The target was phosphoglycolate phosphatase from Alphaproteobacteria.

Target sequence: MTNDRIDAIVFDLDGTLIDSAPDLRAALNVFLVTQGRSEIDLATVHRMIGDGSTVFVRQAMEMTGDPADETELPAMVRAYLDIYEANVAVLTEPYDGVLDTLAAIKKAGYRTGVCTNKPQAAALGVLDALGLAPHIDAVGGGDHYPERKPHPGHLLGLLNDLGVDPGRTIMVGDNEHDAAAAEGAGAEFVLMSYGYARKPLDQIPAAARLDRFTDLPDVIARLDRSPSS

Starting minibinder: NQDQRDLLLFLFAAHIAAAPPEEREGLRLLSRAQARAYRAGNPEEQQEIVEEAIGDVLAASPEIRDRVLDLVARELELKQ

All structures and binding effects described here were predicted by computer, and none was measured.

## Trial 1: E75Y

The binder's E75, in helix 4, had no lasting contact with the target. Once E75Y was introduced, the design became a weaker binder in the prediction, and the starting design remained the running best. The variant could not be placed reliably on the target. The swap traded a negative charge for a bulky aromatic ring, but the contacts did not explain the loss.

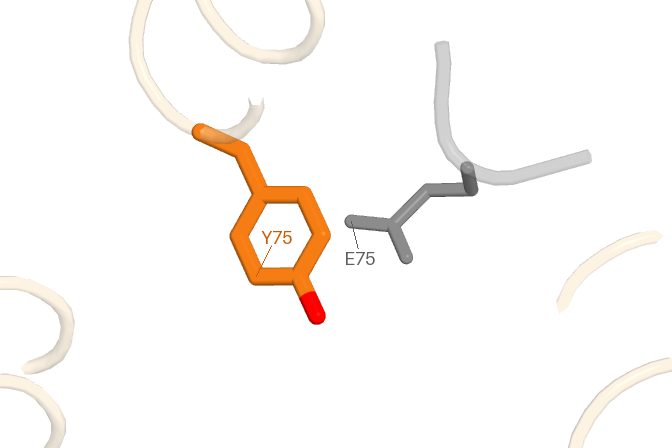
E75Y overlaid on the earlier design's pose, with the old side chain gray and the new one orange; target residues, blue in these close-ups, are too distant to appear here. Each close-up shows one of several predicted models, with close polar atoms joined by dashes; the text goes by what most predictions agree on, which may be fewer bonds.

## Trial 2: D6A+A17R+R39Q

In binder helix 1, D6 formed a salt bridge with the target's R25, and A17 lay against the target's I83. In helix 2, R39 paired with the target's E93. The binder bearing D6A+A17R+R39Q was predicted to engage the target less tightly than the running best did.

No dependable binding mode emerged. The swaps removed the charges behind two salt bridges and put a long, charged side chain at a small hydrophobic contact. Any of these could have been responsible.

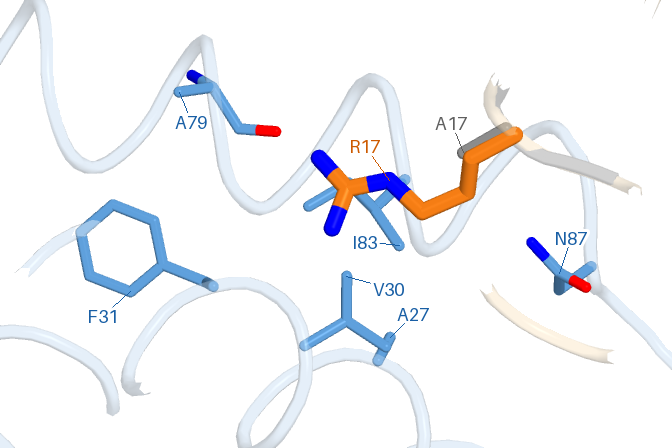
A17R overlaid on the earlier pose, near target residues including V30, I83 and N87.

## Trial 3: N1G+L9E+I16S

The binder's N1, at the start of the chain, made no regular target contact. In helix 1, L9 rested on the target's L91, and I16 on its A86 and N87. The computed verdict on N1G+L9E+I16S was a loss.

The variant's position on the target was uncertain. Two hydrophobic interface residues had become polar together, and serine would cover much less of the target than isoleucine, but this trial could not separate the three swaps.

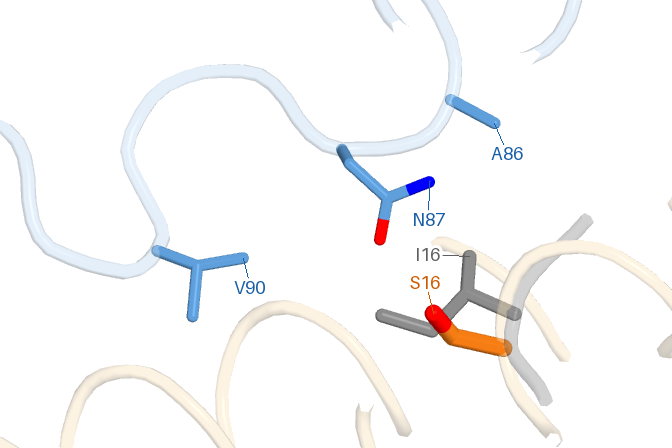
I16S overlaid on the earlier pose, with the target's A86, N87 and V90.

## Trial 4: D6F

This swap changed only the binder's D6, which lay against the target's R25 and formed a salt bridge with it. The modelled interaction between the target and the D6F variant suffered, and no clear arrangement of the complex was found.

An aromatic ring can stack against arginine, but it cannot supply an opposite charge. Together with the loss in trial 2, which included D6A, this suggested that an acid suited position 6.

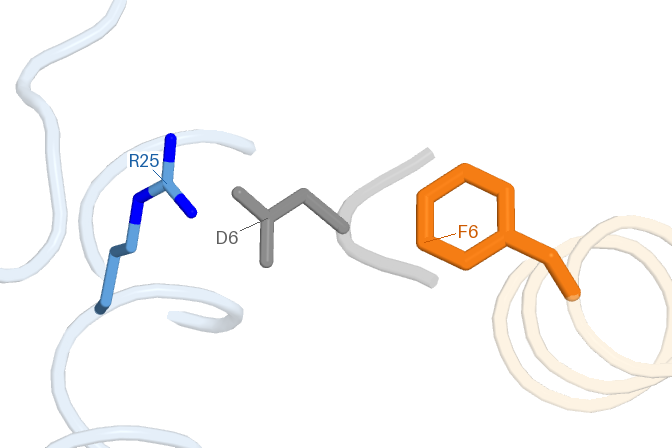
D6F overlaid on the earlier pose, beside the target's R25.

## Trial 5: L9E

The binder's L9, in helix 1, touched the target's L91. It seemed from the prediction that the L9E variant bound the target far more strongly than the running best. It became the new running best, and E9 was carried forward.

E9 still lay against L91, so the contacts did not account for the gain. Glutamate may have kept the hydrophobic contact through its methylene groups while offering its charged tip to water. The result also pointed to N1G, I16S or their combination with L9E as the trouble in trial 3.

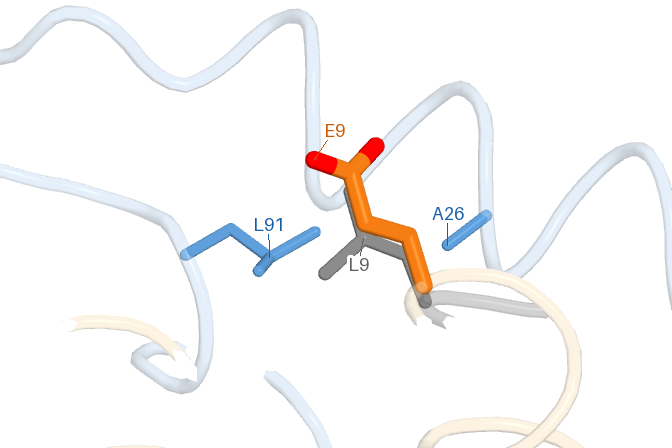
L9E with the target's A26 and L91.

## Trial 6: L11I+S61E+E75Y

The binder's L11 in helix 1, S61 in a loop and E75 in helix 4 all lacked persistent target contacts. Once L11I+S61E+E75Y was introduced, the design was predicted to be a weaker binder than the running best.

The new residues made no consistent contacts either, but the interface shifted. The binder's F12 left the target's V90, and its R32 lost a hydrogen bond to the backbone of target T92. The binder's R28 moved its hydrogen bond from the backbone of target A89 to that of A86, which binder R24 now also touched. Binder A13 gained a backbone hydrogen bond to target N87. These new contacts apparently did not make up for those lost, and no single swap could be blamed.

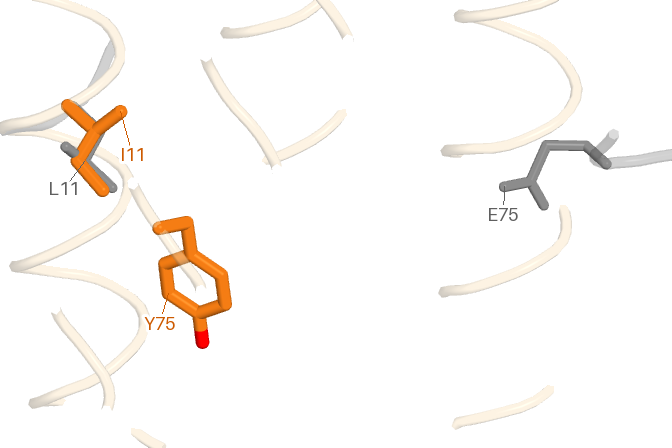
L11I and E75Y, with no target residue near enough to be drawn.

## Trial 7: D56Q+E75Y+E77R

The binder's D56, in helix 3, and E75 and E77, in helix 4, had no sustained contact with the target. The binder bearing D56Q+E75Y+E77R was expected to engage the target far less tightly than the running best did.

The prediction settled on no trustworthy pose. The swaps removed three acids and added a base, a sizeable shift in charge, but the contacts offered no explanation. E75Y was shared with two earlier losses, which made it a suspect.

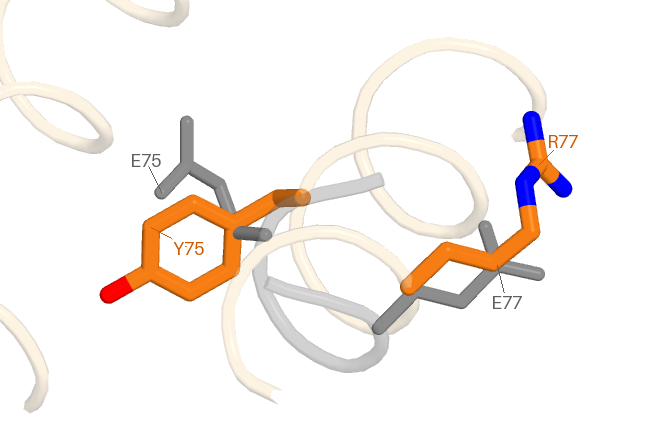
E75Y and E77R overlaid on the earlier pose, with no target residue in range.

## Trial 8: F10H+I16M+R32I

In binder helix 1, F10 covered the target's N29, V30 and V33, while I16 met its A86 and N87. In helix 2, R32 hydrogen-bonded to the backbone of target A89 and T92, lay along V90 and formed a salt bridge with E93. For F10H+I16M+R32I, the predicted verdict was a large loss.

The variant had no well-defined place on the target. An isoleucine side chain can provide neither the hydrogen bonds nor the charge of R32, and histidine is a more polar partner for two valines than phenylalanine. Both were plausible causes, though neither was tested alone.

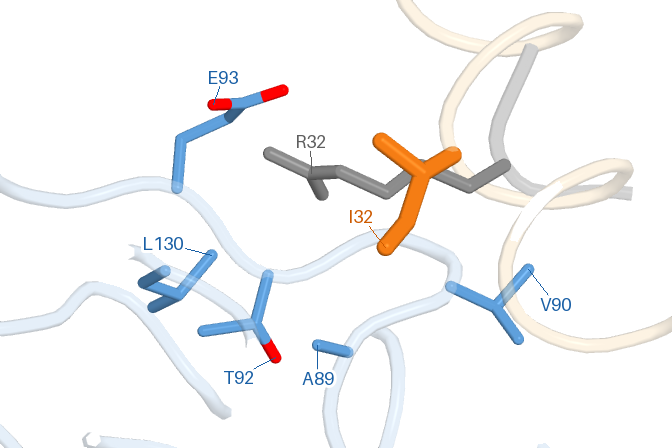
R32I overlaid on the earlier pose, with the target's A89, V90, T92, E93 and L130.

## Trial 9: A14S

The binder's A14, in helix 1, set its methyl group against the target's V30. The predicted interaction between the target and the A14S variant suffered badly, leaving the binding mode unresolved.

Serine adds only a hydroxyl, but a valine side chain offers it no hydrogen-bond partner. Serine also favors helices less than alanine does. Either effect might have unsettled this part of helix 1.

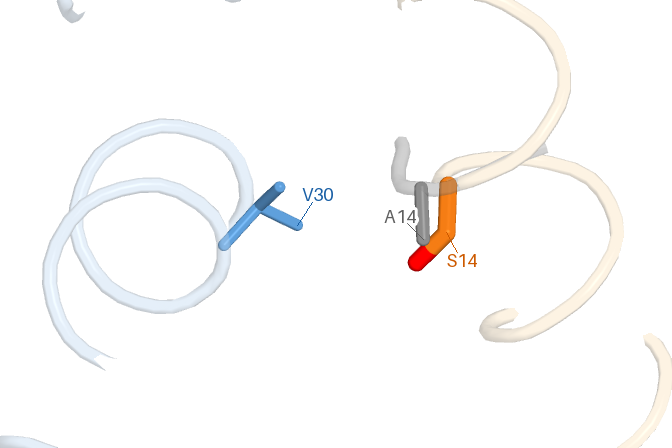
A14S overlaid on the earlier pose, next to the target's V30.

## Trial 10: R28K+R36A+R39A

All three arginines belonged to binder helix 2. R28 hydrogen-bonded to the backbone of target A89, while R36 and R39 each formed a salt bridge with target E93. The R28K+R36A+R39A variant appeared, in the model, to bind far less strongly than the running best.

It could not be positioned with any certainty. The alanines removed two partners of E93, and lysine, though still positive, has less reach and fewer hydrogen-bond donors than arginine. The combined loss of polar contacts was the likely cause.

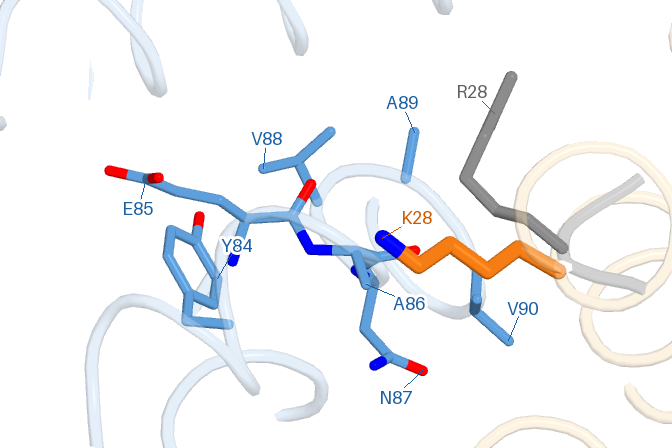
R28K overlaid on the earlier pose, beside the target's Y84 through V90.

## Trial 11: E75Y

This swap was now made alone on the design carrying L9E, where the binder's E75 still had no stable target contact. Once E75Y was introduced, the design became a much weaker binder by prediction, with no reliable pose.

E75Y had thus lost on its own in two backgrounds and could have accounted for trial 7. The contacts again gave no reason. Trial 6 had included the same swap with a smaller loss, so its cost seemed to depend on the surrounding sequence.

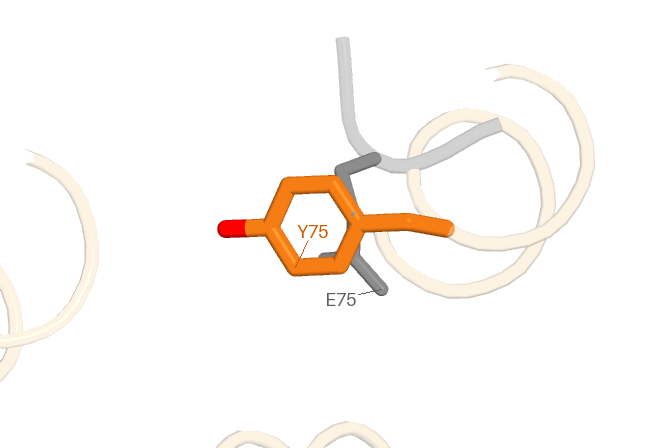
E75Y overlaid on the pose of the L9E design, with no target residue close enough to show.

## Trial 12: F12I

The binder's F12, in helix 1, leaned on the target's V90. The binder bearing F12I was computed to engage the target far less tightly than the running best did.

I12 only grazed the target's N87 and V90, although binder A13 gained a backbone hydrogen bond to N87. Hydrophobic character alone was apparently insufficient here, and the shorter, branched side chain probably could not cover V90 as the ring had.

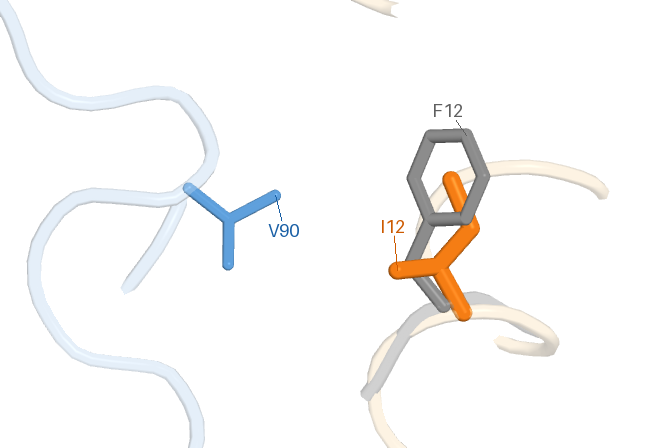
F12I beside the target's V90.

## Trial 13: E9F+A14Y+I16M

Along binder helix 1, E9 contacted the target's L91, A14 its V30, and I16 its A86 and N87. The modelled verdict on E9F+A14Y+I16M was a heavy loss.

No convincing complex was obtained. Tyrosine may have been too large for the space beside V30, which would fit with trial 9 if position 14 needed to be both small and nonpolar. However, the variant also gave up the favorable E9 and changed I16, so the cause remained open.

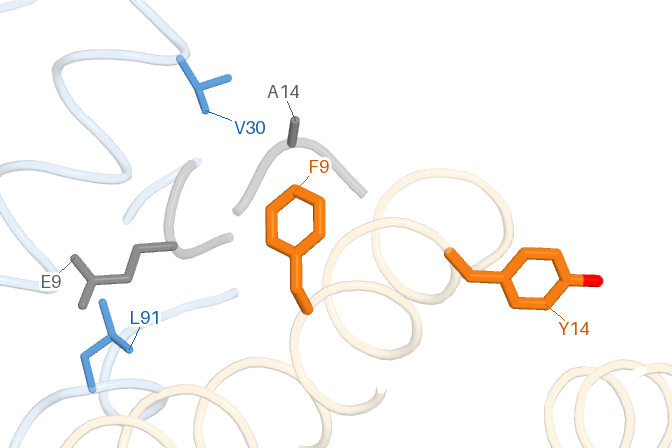
E9F and A14Y overlaid on the earlier pose, with the target's V30 and L91.

## Trial 14: R24S

The binder's R24, in helix 2, made only glancing contact with the target's A86. The computed interaction between the target and the R24S variant suffered severely, and the pose became uncertain.

So light a contact did not explain so large a loss. Arginine may have helped to stabilize the binder's own helix, a role that serine would fill less well.

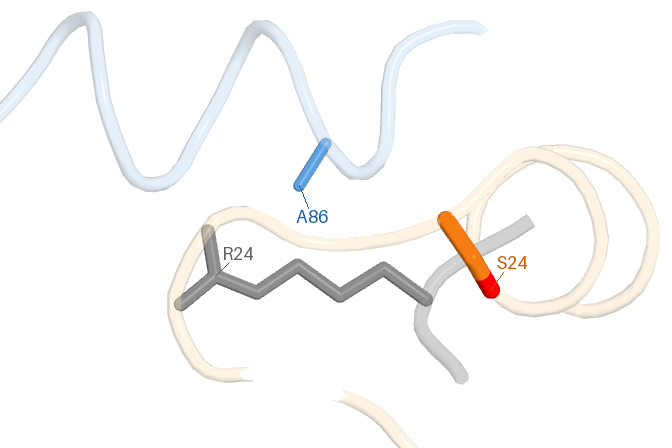
R24S overlaid on the earlier pose, near the target's A86.

## Trial 15: A40E+D56Q+E77R

The binder's A40 in helix 2, D56 in helix 3 and E77 in helix 4 made no enduring target contacts. It seemed that the A40E+D56Q+E77R variant bound far more strongly than the running best, according to the prediction. It became the running best, with all three swaps carried forward alongside L9E.

None of the new residues settled against the target, but the binder's R74 and E75 now touched target V33. Meanwhile, binder A14 largely lost its contact with target V30, binder R28 lost its hydrogen bond to target A89, and binder D6 came close to the like-charged target E39.

The swaps probably acted indirectly, perhaps by changing how helix 4 was presented, and none could be credited alone. D56Q and E77R had also appeared in trial 7, which strengthened the suspicion of E75Y there, although A40E might have made the difference.

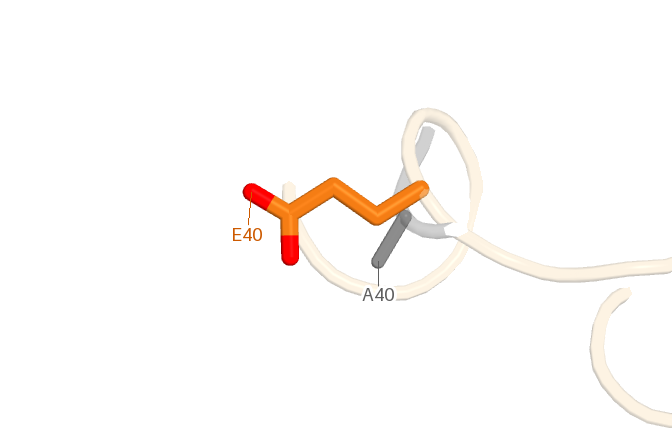
A40E, with no target residue close enough to be drawn.

## Trial 16: I16P

In the running best, the binder's I16 sat against the target's A86. Once I16P was introduced, the design was predicted to become a far weaker binder, and it had no dependable placement on the target.

Proline lacks the backbone NH needed for helical hydrogen bonding. It probably distorted helix 1 as well as shrinking the contact with A86, so the result said little about which other side chains would fit.

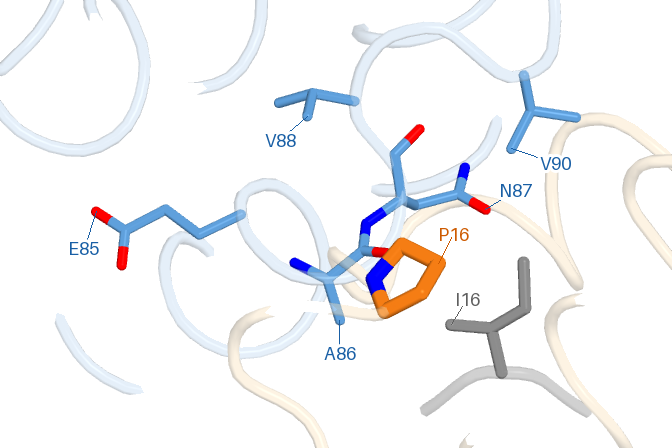
I16P overlaid on the earlier pose, with the target's E85 through V88 and V90.

## Trial 17: A14S+I16Y+R28L

In binder helix 1, A14 now only brushed the target's V30, while I16 rested on its A86. In helix 2, R28 lightly touched the target's A86, V88, A89, V90 and A129. The binder bearing A14S+I16Y+R28L was predicted to engage the target much less tightly than the running best did.

Its binding mode was unclear. A14S had already lost alone in an earlier background, but tyrosine might also have crowded A86, and leucine removed a charge near the target's loop.

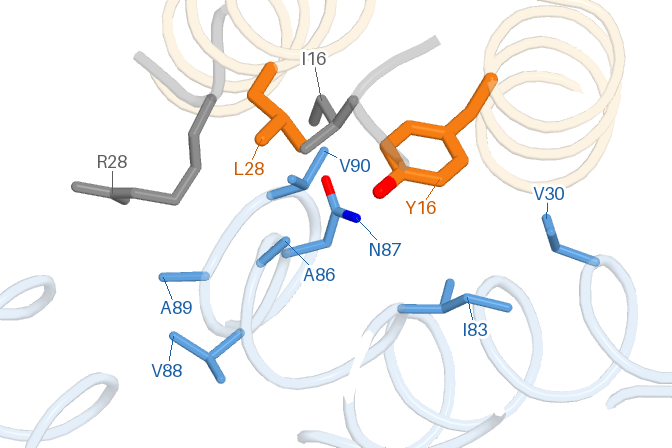
R28L and I16Y among target residues including V30, I83, A86, N87 and V90.

## What the target favored

The overall best was the design from trial 15, carrying L9E+A40E+D56Q+E77R. It was predicted to bind far better than the starting design, with a confidently modelled interface.

Final sequence: NQDQRDLLEFLFAAHIAAAPPEEREGLRLLSRAQARAYREGNPEEQQEIVEEAIGQVLAASPEIRDRVLDLVARELRLKQ

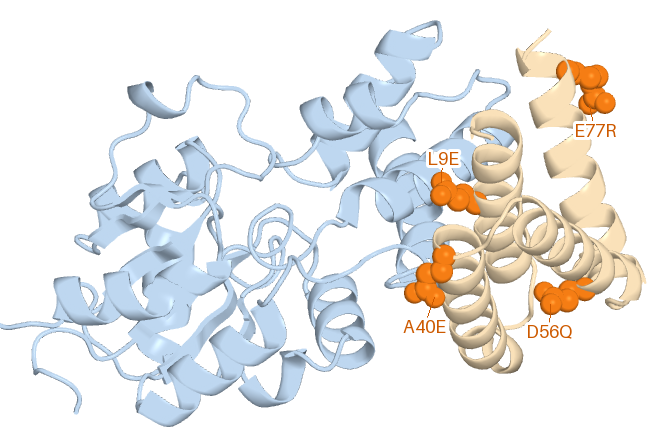
The whole final complex, with the target pale blue, the binder pale orange and the side chains that differ from the start shown as orange spheres.

The predictions favored a mostly hydrophobic face on binder helix 1. F10 covered the target's N29, V30 and V33, F12 met V90, and I16 met A86, while the small A13 and A17 fitted against A26 and I83. Single swaps supported an aromatic ring at binder position 12 and alanine at 14. They also favored acids at 6, opposite target R25, and at 9, against target L91.

On helix 2, the favored designs kept arginines at 32, 36 and 39 around the target's E93, with R32 also bonding to the backbone of target A89 and T92, and both S31 and R32 touching target V90. These arginines were changed only in combinations, so their individual importance was uncertain. Helix 4 completed the final interface: R74, E75 and L78 met target V33, L78 also reached G36 and R37, and K79 paired with E39. That target acid lay near the binder's D6 and E75, a possible repulsion that was never tested in the final design.

The predictions argued against phenylalanine at binder position 6, isoleucine at 12, serine at 14 or 24, proline at 16 and tyrosine at 75, and against removing several helix 2 arginines together. They favored keeping the hydrophobic face and its flanking charges intact, together with the E40, Q56 and R77 combination outside the contact surface.